# Substitutions in a nanobody designed against a Pseudoalteromonas DUF306 domain-containing protein

Target, a DUF306 domain-containing protein from Pseudoalteromonas: MAMVLALSGCASTDEQLADAAKYHDWLLMSVDGQDVRHHQASLSFIDALQLNGFSGCNDFFAASNIREQRLEVTNLGMTYKQCNAALTGTEQALLVTLKSAPIVRLGERQMTLSGEHVLTFKRTTP

Starting nanobody (VHH), numbered sequentially along the chain: DVQLVESGGGLVQPGGSLRLSCAASESIFSARFMAWYRQGPGEQRELVAVISREGMSNYADSVKGRFTISRDNAKNMVYLLMSNLRPEDTAVYYCNRNGRDPWGQGTQVTVSS

Predicted structure:
Amino acid sequence: MAMVLALSGCASTDEQLADAAKYHDWLLMSVDGQDVRHHQASLSFIDALQLNGFSGCNDFFAASNIREQRLEVTNLGMTYKQCNAALTGTEQALLVTLKSAPIVRLGERQMTLSGEHVLTFKRTTP
Amino acid sequence: DVQLVESGGGLVQPGGSLRLSCAASESIFSARFMAWYRQGPGEQRELVAVISREGMSNYADSVKGRFTISRDNAKNMVYLLMSNLRPEDTAVYYCNRNGRDPWGQGTQVTVSS
Repeated sequence: MAMVLALSGCASTDEQLADAAKYHDWLLMSVDGQDVRHHQASLSFIDALQLNGFSGCNDFFAASNIREQRLEVTNLGMTYKQCNAALTGTEQALLVTLKSAPIVRLGERQMTLSGEHVLTFKRTTP
Repeated sequence: DVQLVESGGGLVQPGGSLRLSCAASESIFSARFMAWYRQGPGEQRELVAVISREGMSNYADSVKGRFTISRDNAKNMVYLLMSNLRPEDTAVYYCNRNGRDPWGQGTQVTVSS
């Protein structure tokens, strides 16, 4: 009698987080509770969690993975525009947090990345 | 509302070239990243190339050095220049934002001798 374990296909918490994050645009709402919506920074994840982002100033790509509910970001490449101090501050907070393997929490239309900073995102429609 | 229209596909010999075009509505093209996907017979859609609003691009390993993605933001157009085509490049090609709805009809590329 073959074991039925392969048939019960349970998605791990990491798989559930990845599936919920993929194929949406995530607008950065706050950095450590400070409203930064007008900076228009955003993230998206596609396919094998390729990360596509806008820092408020620069476009960037990265490889990513979710392990033990943390977002691991590697191979980050970006454009090198120079912007004002406010946008640069948001960019720095976003990038340093992404590189800190932040804890991922997902609600229905919200994502929180908690690492060097606490970043809160809202899913944009559709 | 017409959201995505791909064109430029056709039958081509191995080693040949094609240029695909994608016209997107302004609401679709406002996305910061646009991509080309392809789907071969019996396969899932796969990412081919992605381009940011400012022209930064990334490619699947299978097409690096042979394909070039570009965009014209003033015309809401995305392009895929395909060179040195191989039979395994045969697929329906779609342009899209973030791999999510809506999808166009795609354009068929067939590479055969």

All structures and effects on binding are computed predictions, not measurements.

## Round 1: R32E/R97K

For the R32E/R97K variant, predicted affinity falls sharply relative to the starting design, which serves as the parent sequence. In the parent, Arg32 of CDR1 lies against target Phe54 and forms a salt bridge with target Asp59, while Arg97 of CDR3 only grazes target Pro126. The variant cannot be placed reliably on the target. Repulsion between the new glutamate and Asp59 is a plausible cause, although the two substitutions are not separated. Neither is kept.

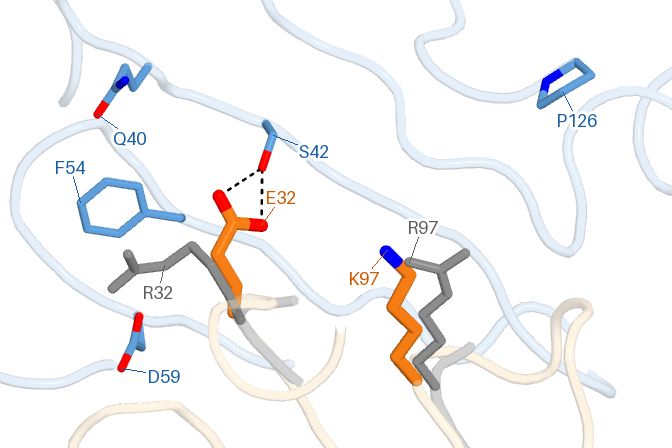
R32E/R97K near target Phe54, Asp59 and Pro126, with old side chains in gray, new ones in orange and target residues in blue. The close-ups each come from a single predicted structure, whose polar contacts are dashed; the text goes by what most predictions agree on, which may be fewer bonds.

## Round 2: G99S

One would expect the G99S variant to bind about as tightly as the parent sequence. Gly99 in CDR3 has only marginal contact with target Tyr23, whereas serine rests against it, and binder Leu47 gains a backbone hydrogen bond to target Asp47. These additions bring no evident benefit, and glycine stays.

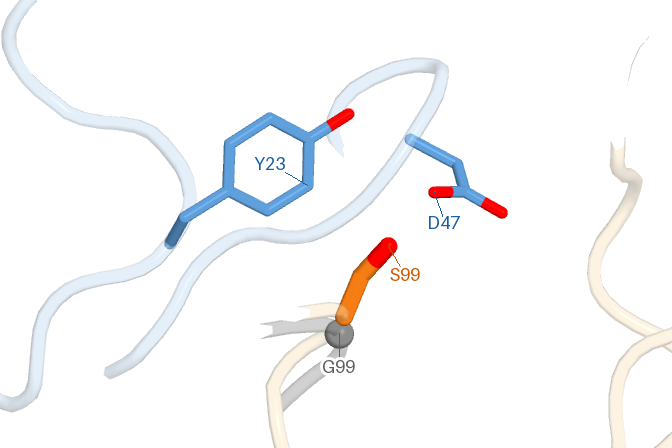
G99S with target Tyr23 and Asp47.

## Round 3: F33I/S57N

The prediction for F33I/S57N is a probable loss in affinity. Phe33 in CDR1 covers target Asn52, Gly53 and Phe61, but isoleucine no longer reaches Gly53. Position 57 in CDR2 only skims target Phe61 with either side chain, and binder Glu54 gains contact with target Asp59. A branched aliphatic group may cover these strands less well than a flat ring, though S57N could also contribute. The pair is dropped.

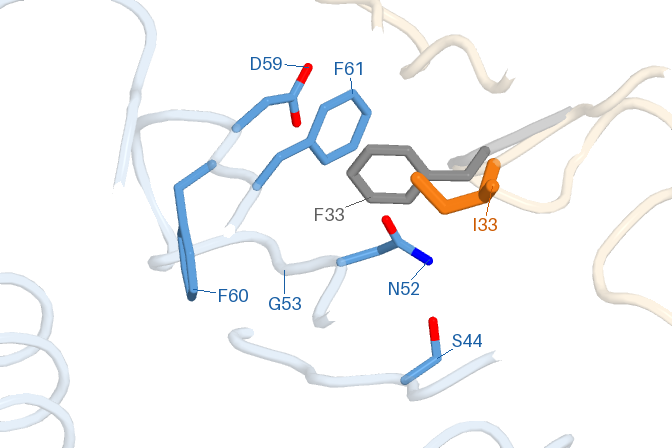
F33I with target Asn52, Gly53 and Phe61.

## Round 4: R32Y

Once R32Y is made, the modelled interaction with the target is weakened. Tyrosine finds no stable partner, giving up both the salt bridge to target Asp59 and the packing against target Phe54. Binder Arg53 picks up contacts with both residues, apparently without compensating. This single substitution suggests that position 32 benefits from a long, positively charged side chain, and arginine is retained.

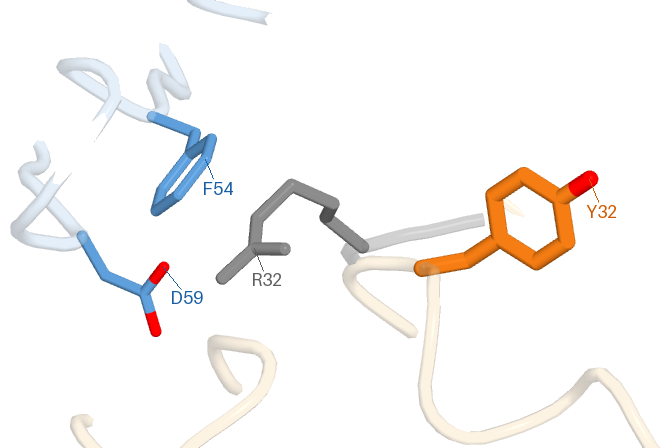
R32Y with target Phe54 and Asp59.

## Round 5: S52D

For the S52D variant, computed affinity falls far below that of the parent sequence. Ser52 in CDR2 sits against target Asp59 and hydrogen bonds to it. With aspartate there, no dependable binding mode emerges. The site may have little room for anything larger than serine, and a negative charge beside Asp59 would add repulsion. Serine stays.

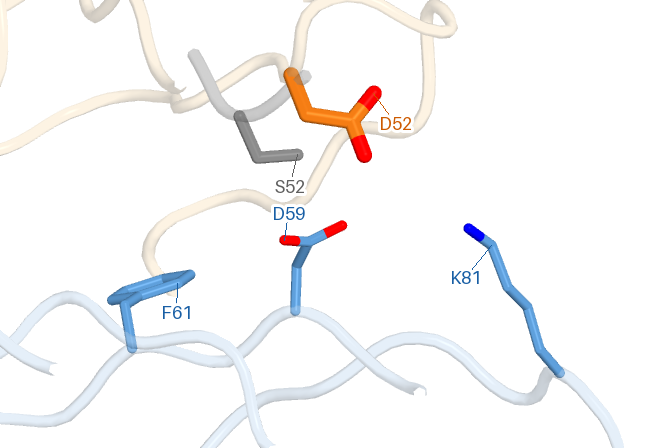
S52D with target Asp59, Phe61 and Lys81.

## Round 6: R53Y/R100M

One would expect the R53Y/R100M variant to bind more tightly than the parent sequence. Position 53 in CDR2 only brushes target Asp59, before and after. In CDR3, Arg100 contacts target Tyr23, forms a salt bridge with target Asp25 and hydrogen bonds to the backbone of target Pro126. Methionine gives up those polar bonds and lies along the target loop of Tyr23, His24 and Asp25.

A flexible nonpolar chain may suit this loop because it costs less to remove from water than a charged one, but a contribution from R53Y cannot be excluded. Both substitutions enter the parent sequence.

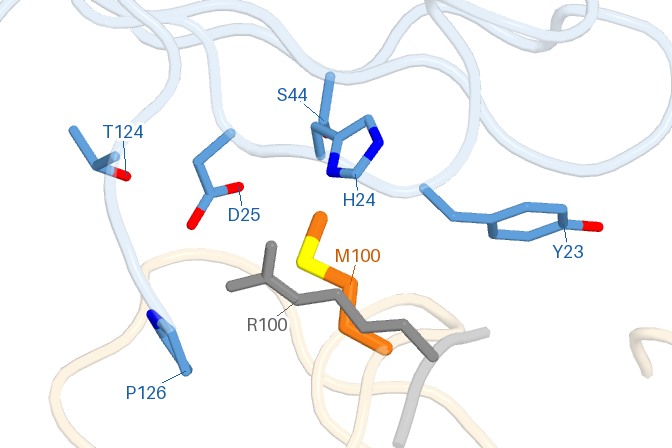
R100M with target Tyr23, His24, Asp25 and Pro126.

## Round 7: F33R

F33R is predicted to bring a loss in affinity. Binder Phe33 spans target Asn52, Gly53 and Phe61. With arginine, the nanobody sits differently on the target, and the new residue hydrogen bonds to target Ser42 and the Gly53 backbone while leaving Asn52 and Phe61. Polar bonds appear to be a poor exchange for aromatic packing here, and the substitution is discarded.

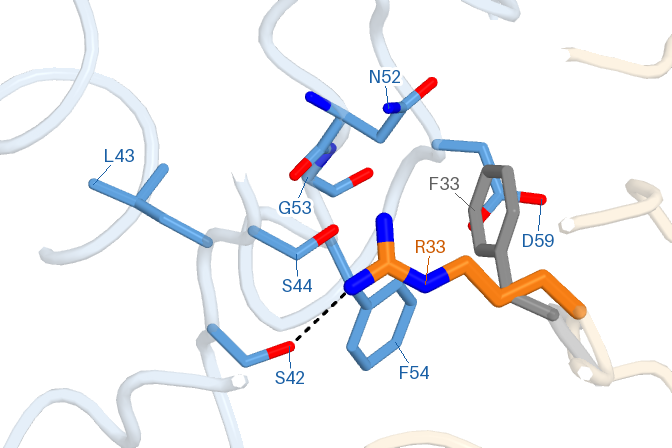
F33R with target Ser42, Asn52 and Gly53, the old binder superimposed on the new pose.

## Round 8: S52R/Y53V

Once S52R/Y53V is made, the predicted interaction is severely undermined. The parent's Ser52 hydrogen bonds to target Asp59, which its Tyr53 scarcely reaches, and the variant has no well-defined position on the target. Arginine could in principle pair with Asp59, so the result hints that fit matters more than charge at binder position 52, although the effect of valine is not isolated. The parent sequence is unchanged.

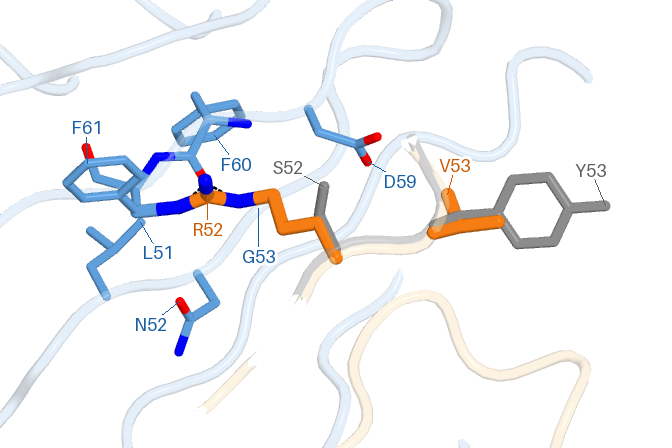
S52R/Y53V with target Asn52, Asp59 and Phe61.

## Round 9: S52N/D101V

For the S52N/D101V variant, predicted affinity drops steeply. No reliable complex is obtained, so the new contacts are unknown. In the parent, Asp101 of CDR3 has no persistent contact with the target, whereas binder Ser52 bonds directly to target Asp59. That makes S52N the likelier cause, though this round alone cannot rule out an effect on the shape of CDR3. Neither is carried forward.

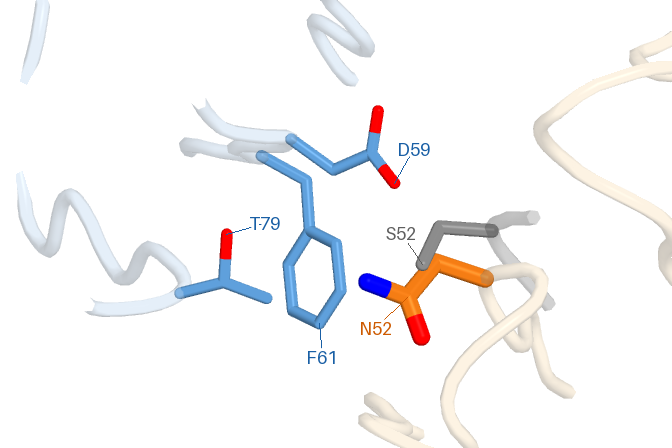
S52N with target Asp59, Phe61 and Thr79.

## Round 10: S52N

One would expect S52N alone to make binding much weaker than in the parent sequence. The nanobody again lacks a trustworthy placement, so D101V is not needed to explain the preceding result. Asparagine is neutral and can donate hydrogen bonds, which suggests that polarity is not enough: the contact with target Asp59 seems to require the small size and hydroxyl geometry of serine. Binder Ser52 is retained.

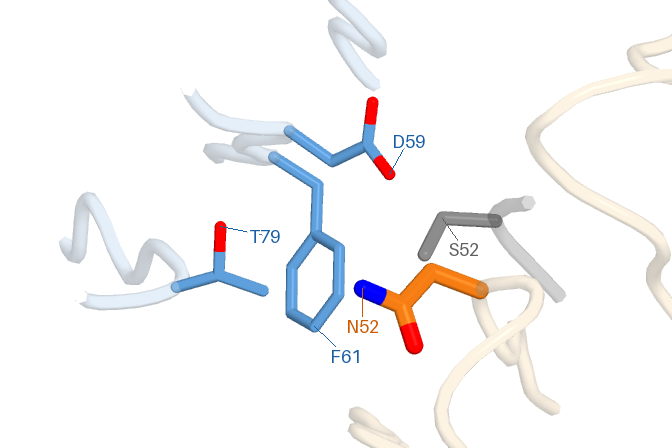
The single substitution S52N beside target Asp59, Phe61 and Thr79.

## Round 11: G99N/D101Y

The prediction for G99N/D101Y is a large loss in affinity. Binder Asn99 settles against target Tyr23, as serine did without penalty in round 2, and binder Tyr101, like the aspartate it replaces, has no lasting target contact. Binder Glu54 even gains packing against target Lys81. The contacts do not explain the loss, and both substitutions are dropped.

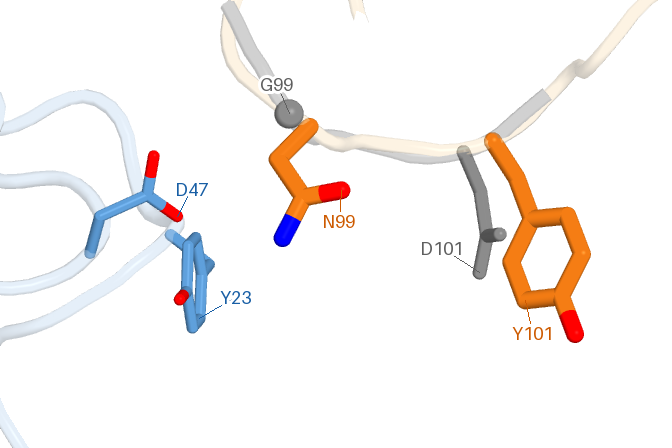
G99N/D101Y with target Tyr23 and Asp47.

## Round 12: F33S/N98D

Once F33S/N98D is made, the modelled interaction is weakened. Binder Ser33 hydrogen bonds to target Asn52 but lacks the ring's contacts with target Gly53 and Phe61. In CDR3, Asp98 preserves the asparagine's hydrogen bonds to target Ser44 and Asn52 and its contact with target Ile46, yet brings a negative charge close to target Asp25. Nearby, binder Ser52 gains contact with Phe61 and binder Met56 loses target Thr79. Lost aromatic packing, repulsion or both could be responsible. The parent sequence stands.

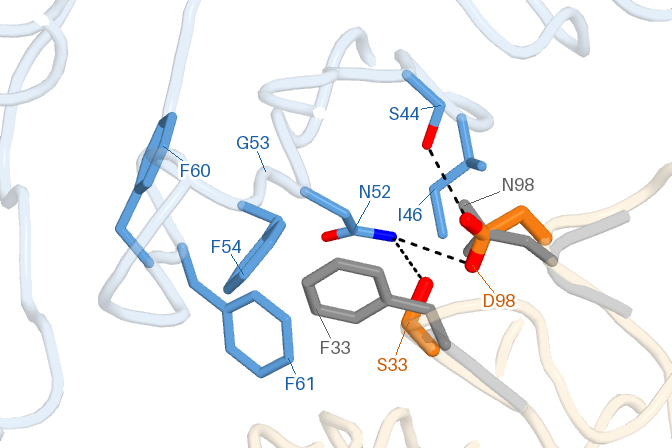
F33S/N98D with target Ser44, Ile46, Asn52 and Phe61.

## Round 13: F33W/M56L

For the F33W/M56L variant, predicted affinity rises relative to the parent sequence. Binder Trp33 keeps target Asn52 and Phe61, extends to target Phe60, and replaces packing against target Gly53 with a hydrogen bond to its backbone. In CDR2, Met56 lies across target Phe61, Gly77, Met78 and Thr79, whereas leucine contacts target Asp59, Phe60, Phe61 and Met78. Binder Val50 loses its contact with Phe61.

Tryptophan offers a broader ring together with an NH donor, and leucine shifts hydrophobic packing toward the same pair of target phenylalanines. Either or both may account for the gain, and they enter the parent sequence together.

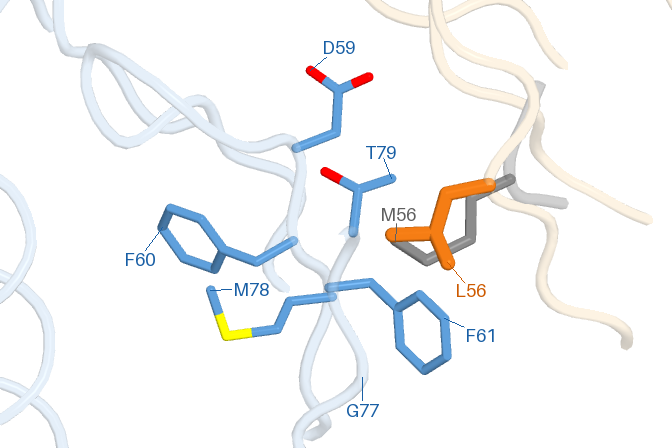
M56L with target Asp59, Phe60, Phe61, Gly77, Met78 and Thr79.

## Round 14: S52K/E54L

One would expect the S52K/E54L variant to bind far more weakly than the parent sequence. Binder Ser52 hydrogen bonds to target Asp59, while Glu54 in CDR2 makes a backbone hydrogen bond with the same residue and a salt bridge with target Lys81. The variant finds no convincing binding mode. Lysine is probably too long for the serine site, and leucine cannot form the salt bridge, but their shares of the loss are unresolved. Both are discarded.

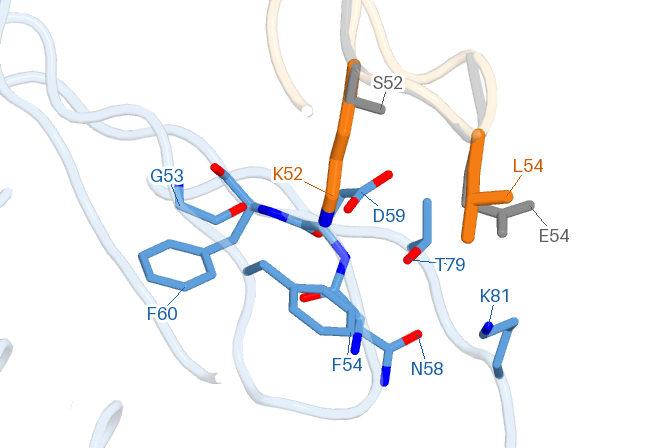
S52K/E54L with target Asp59, Thr79 and Lys81, the variant superimposed on the earlier design's pose.

## Round 15: V50I/S52Y

V50I/S52Y is predicted to cost a great deal of affinity. Position 50 in CDR2 stays at the fringe of target Ile46, Gln50 and Asn52. Binder Tyr52 contacts target Asn52, Asp59 and Phe61, but its hydrogen bond goes to Asn52 instead of Asp59. Binder Trp33 loses target Phe60, Phe61 and its bond to the Gly53 backbone, now resting against Gly53 and bonding to target Ser44. The bulky tyrosine appears to displace the tryptophan, although V50I is not tested alone. Neither is kept.

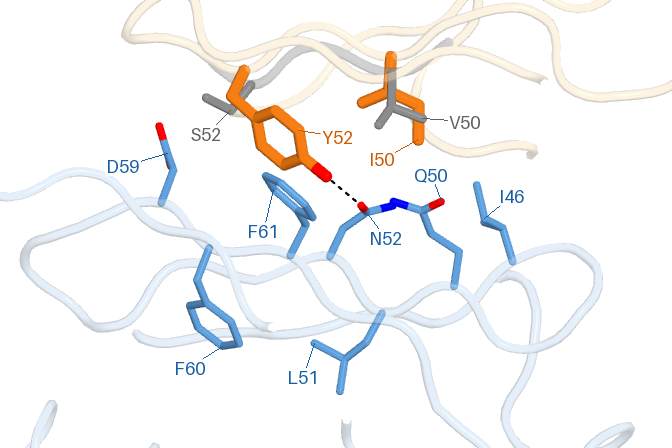
V50I/S52Y with target Ile46, Asn52, Asp59 and Phe61.

## Round 16: N58V

Once N58V is made, the predicted interaction is strengthened. Asn58 in CDR2 contacts target Phe61, and valine keeps that contact while adding target Gln50. A compact nonpolar side chain probably suits the phenyl ring better than an amide, whose polar groups need partners when shielded from water. The gain belongs to this substitution alone, and it joins the parent sequence.

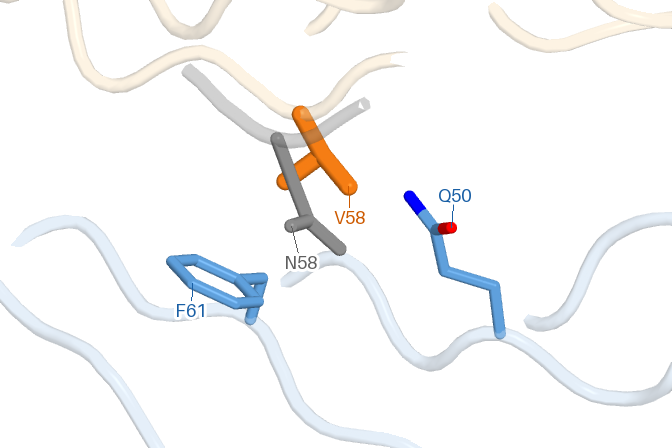
N58V with target Gln50 and Phe61.

## Round 17: S52H/V58N

For the S52H/V58N variant, computed affinity falls sharply. The pair removes both the serine that bonds to target Asp59 and the valine that lies against target Gln50 and Phe61, and no reliable complex results. Earlier designs dock with asparagine at binder position 58, so the histidine ring is the more likely reason that the binding mode is lost. The parent sequence is unchanged.

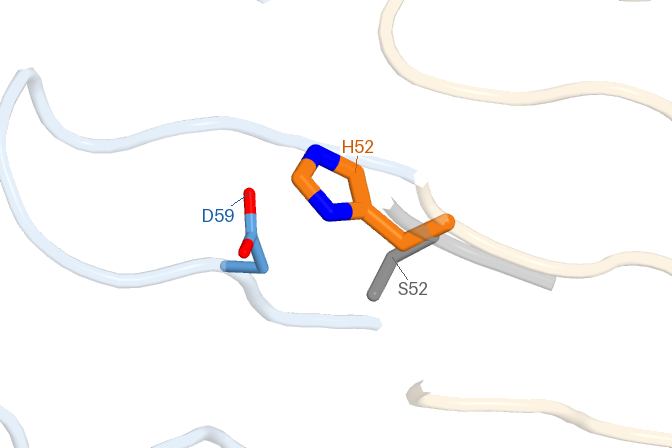
S52H with target Asp59.

## Round 18: W33F/L56M

One would expect the W33F/L56M variant to bind more weakly than the parent sequence. Both binder positions lose target Phe60, and the hydrogen bond to the target Gly53 backbone gives way to simple packing. Methionine leaves target Asp59 and returns to target Gly77 and Thr79, and binder Val50 regains target Phe61. This reversal supports round 13, now with binder Val58 present, but still does not separate the two positions. Tryptophan and leucine stay.

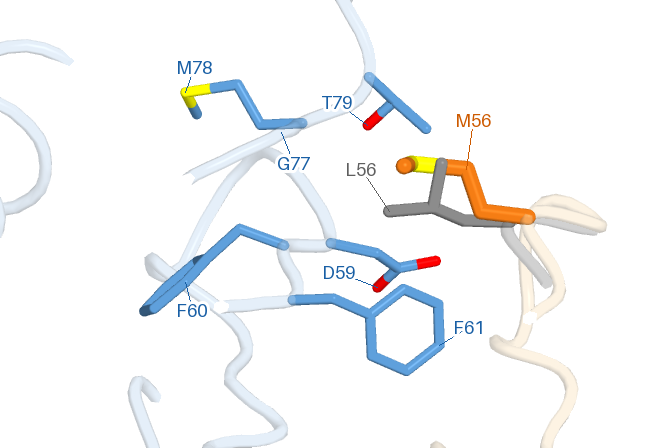
L56M with target Asp59, Phe60, Phe61, Gly77, Met78 and Thr79.

## Round 19: W33L

The prediction for W33L is a large loss in affinity. Binder Trp33 covers target Asn52, Phe60 and Phe61 and bonds to the Gly53 backbone, and with leucine the nanobody cannot be positioned with any certainty. Leucine has neither a broad ring nor a side-chain donor, so hydrophobicity alone seems insufficient, in line with the isoleucine variant of round 3. Tryptophan is retained.

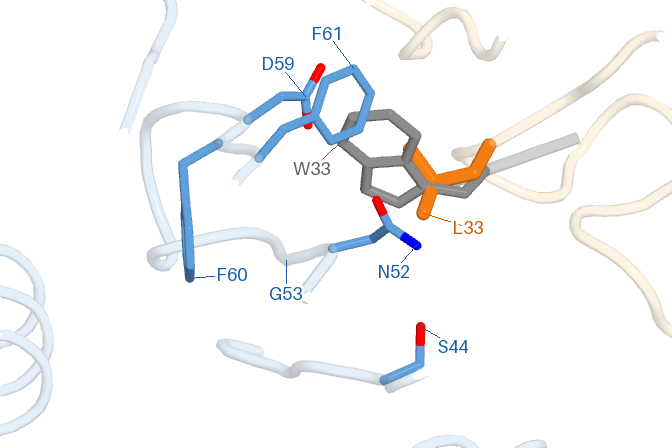
W33L with target Asn52, Gly53, Phe60 and Phe61.

## The F33W/R53Y/M56L/N58V/R100M design

The best design combines the substitutions of rounds 6, 13 and 16. It is predicted to bind far better than the starting nanobody, and its interface is modelled with confidence.

Final sequence: DVQLVESGGGLVQPGGSLRLSCAASESIFSARWMAWYRQGPGEQRELVAVISYEGLSVYADSVKGRFTISRDNAKNMVYLLMSNLRPEDTAVYYCNRNGMDPWGQGTQVTVSS

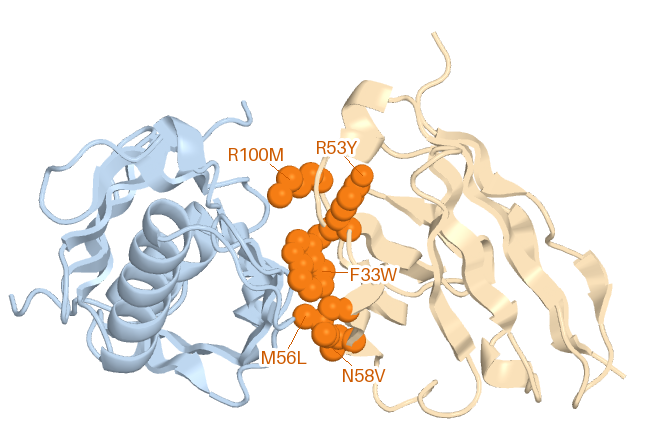
The whole final complex, with the target in pale blue, the binder in pale orange and side chains that differ from the start as orange spheres.

The predictions favor aromatic and aliphatic packing over the target strands that carry Asn52, Phe60 and Phe61. Binder position 33 does best with a large aromatic side chain, particularly tryptophan paired with leucine at 56, while valine at 58 adds a nonpolar contact with target Phe61. Every variant with an aliphatic, small polar or charged residue at 33 fares worse.

Beside this patch, they favor a closely fitted polar group of residues around target Asp59: a positive arginine at binder position 32, a small serine at 52, and a glutamate at 54 that also pairs with target Lys81. The evidence is strongest for binder Ser52, since every variant with a larger residue there, whether acidic, basic, neutral or aromatic, suffers a large predicted loss.

In CDR3, the favored design has a neutral Asn98 bonding to target Ser44 and Asn52, Arg97 pairing with target Asp25, and Met100 along the target loop from Tyr23 to Asp25, although methionine is tested only together with binder Tyr53. Framework Tyr37 and Leu47 contact target Asp47 and Ile46, respectively, and are never varied. Overall, the predictions argue against enlarging binder position 52, removing the ring at 33, or adding negative charge next to target Asp59 and, less certainly, target Asp25.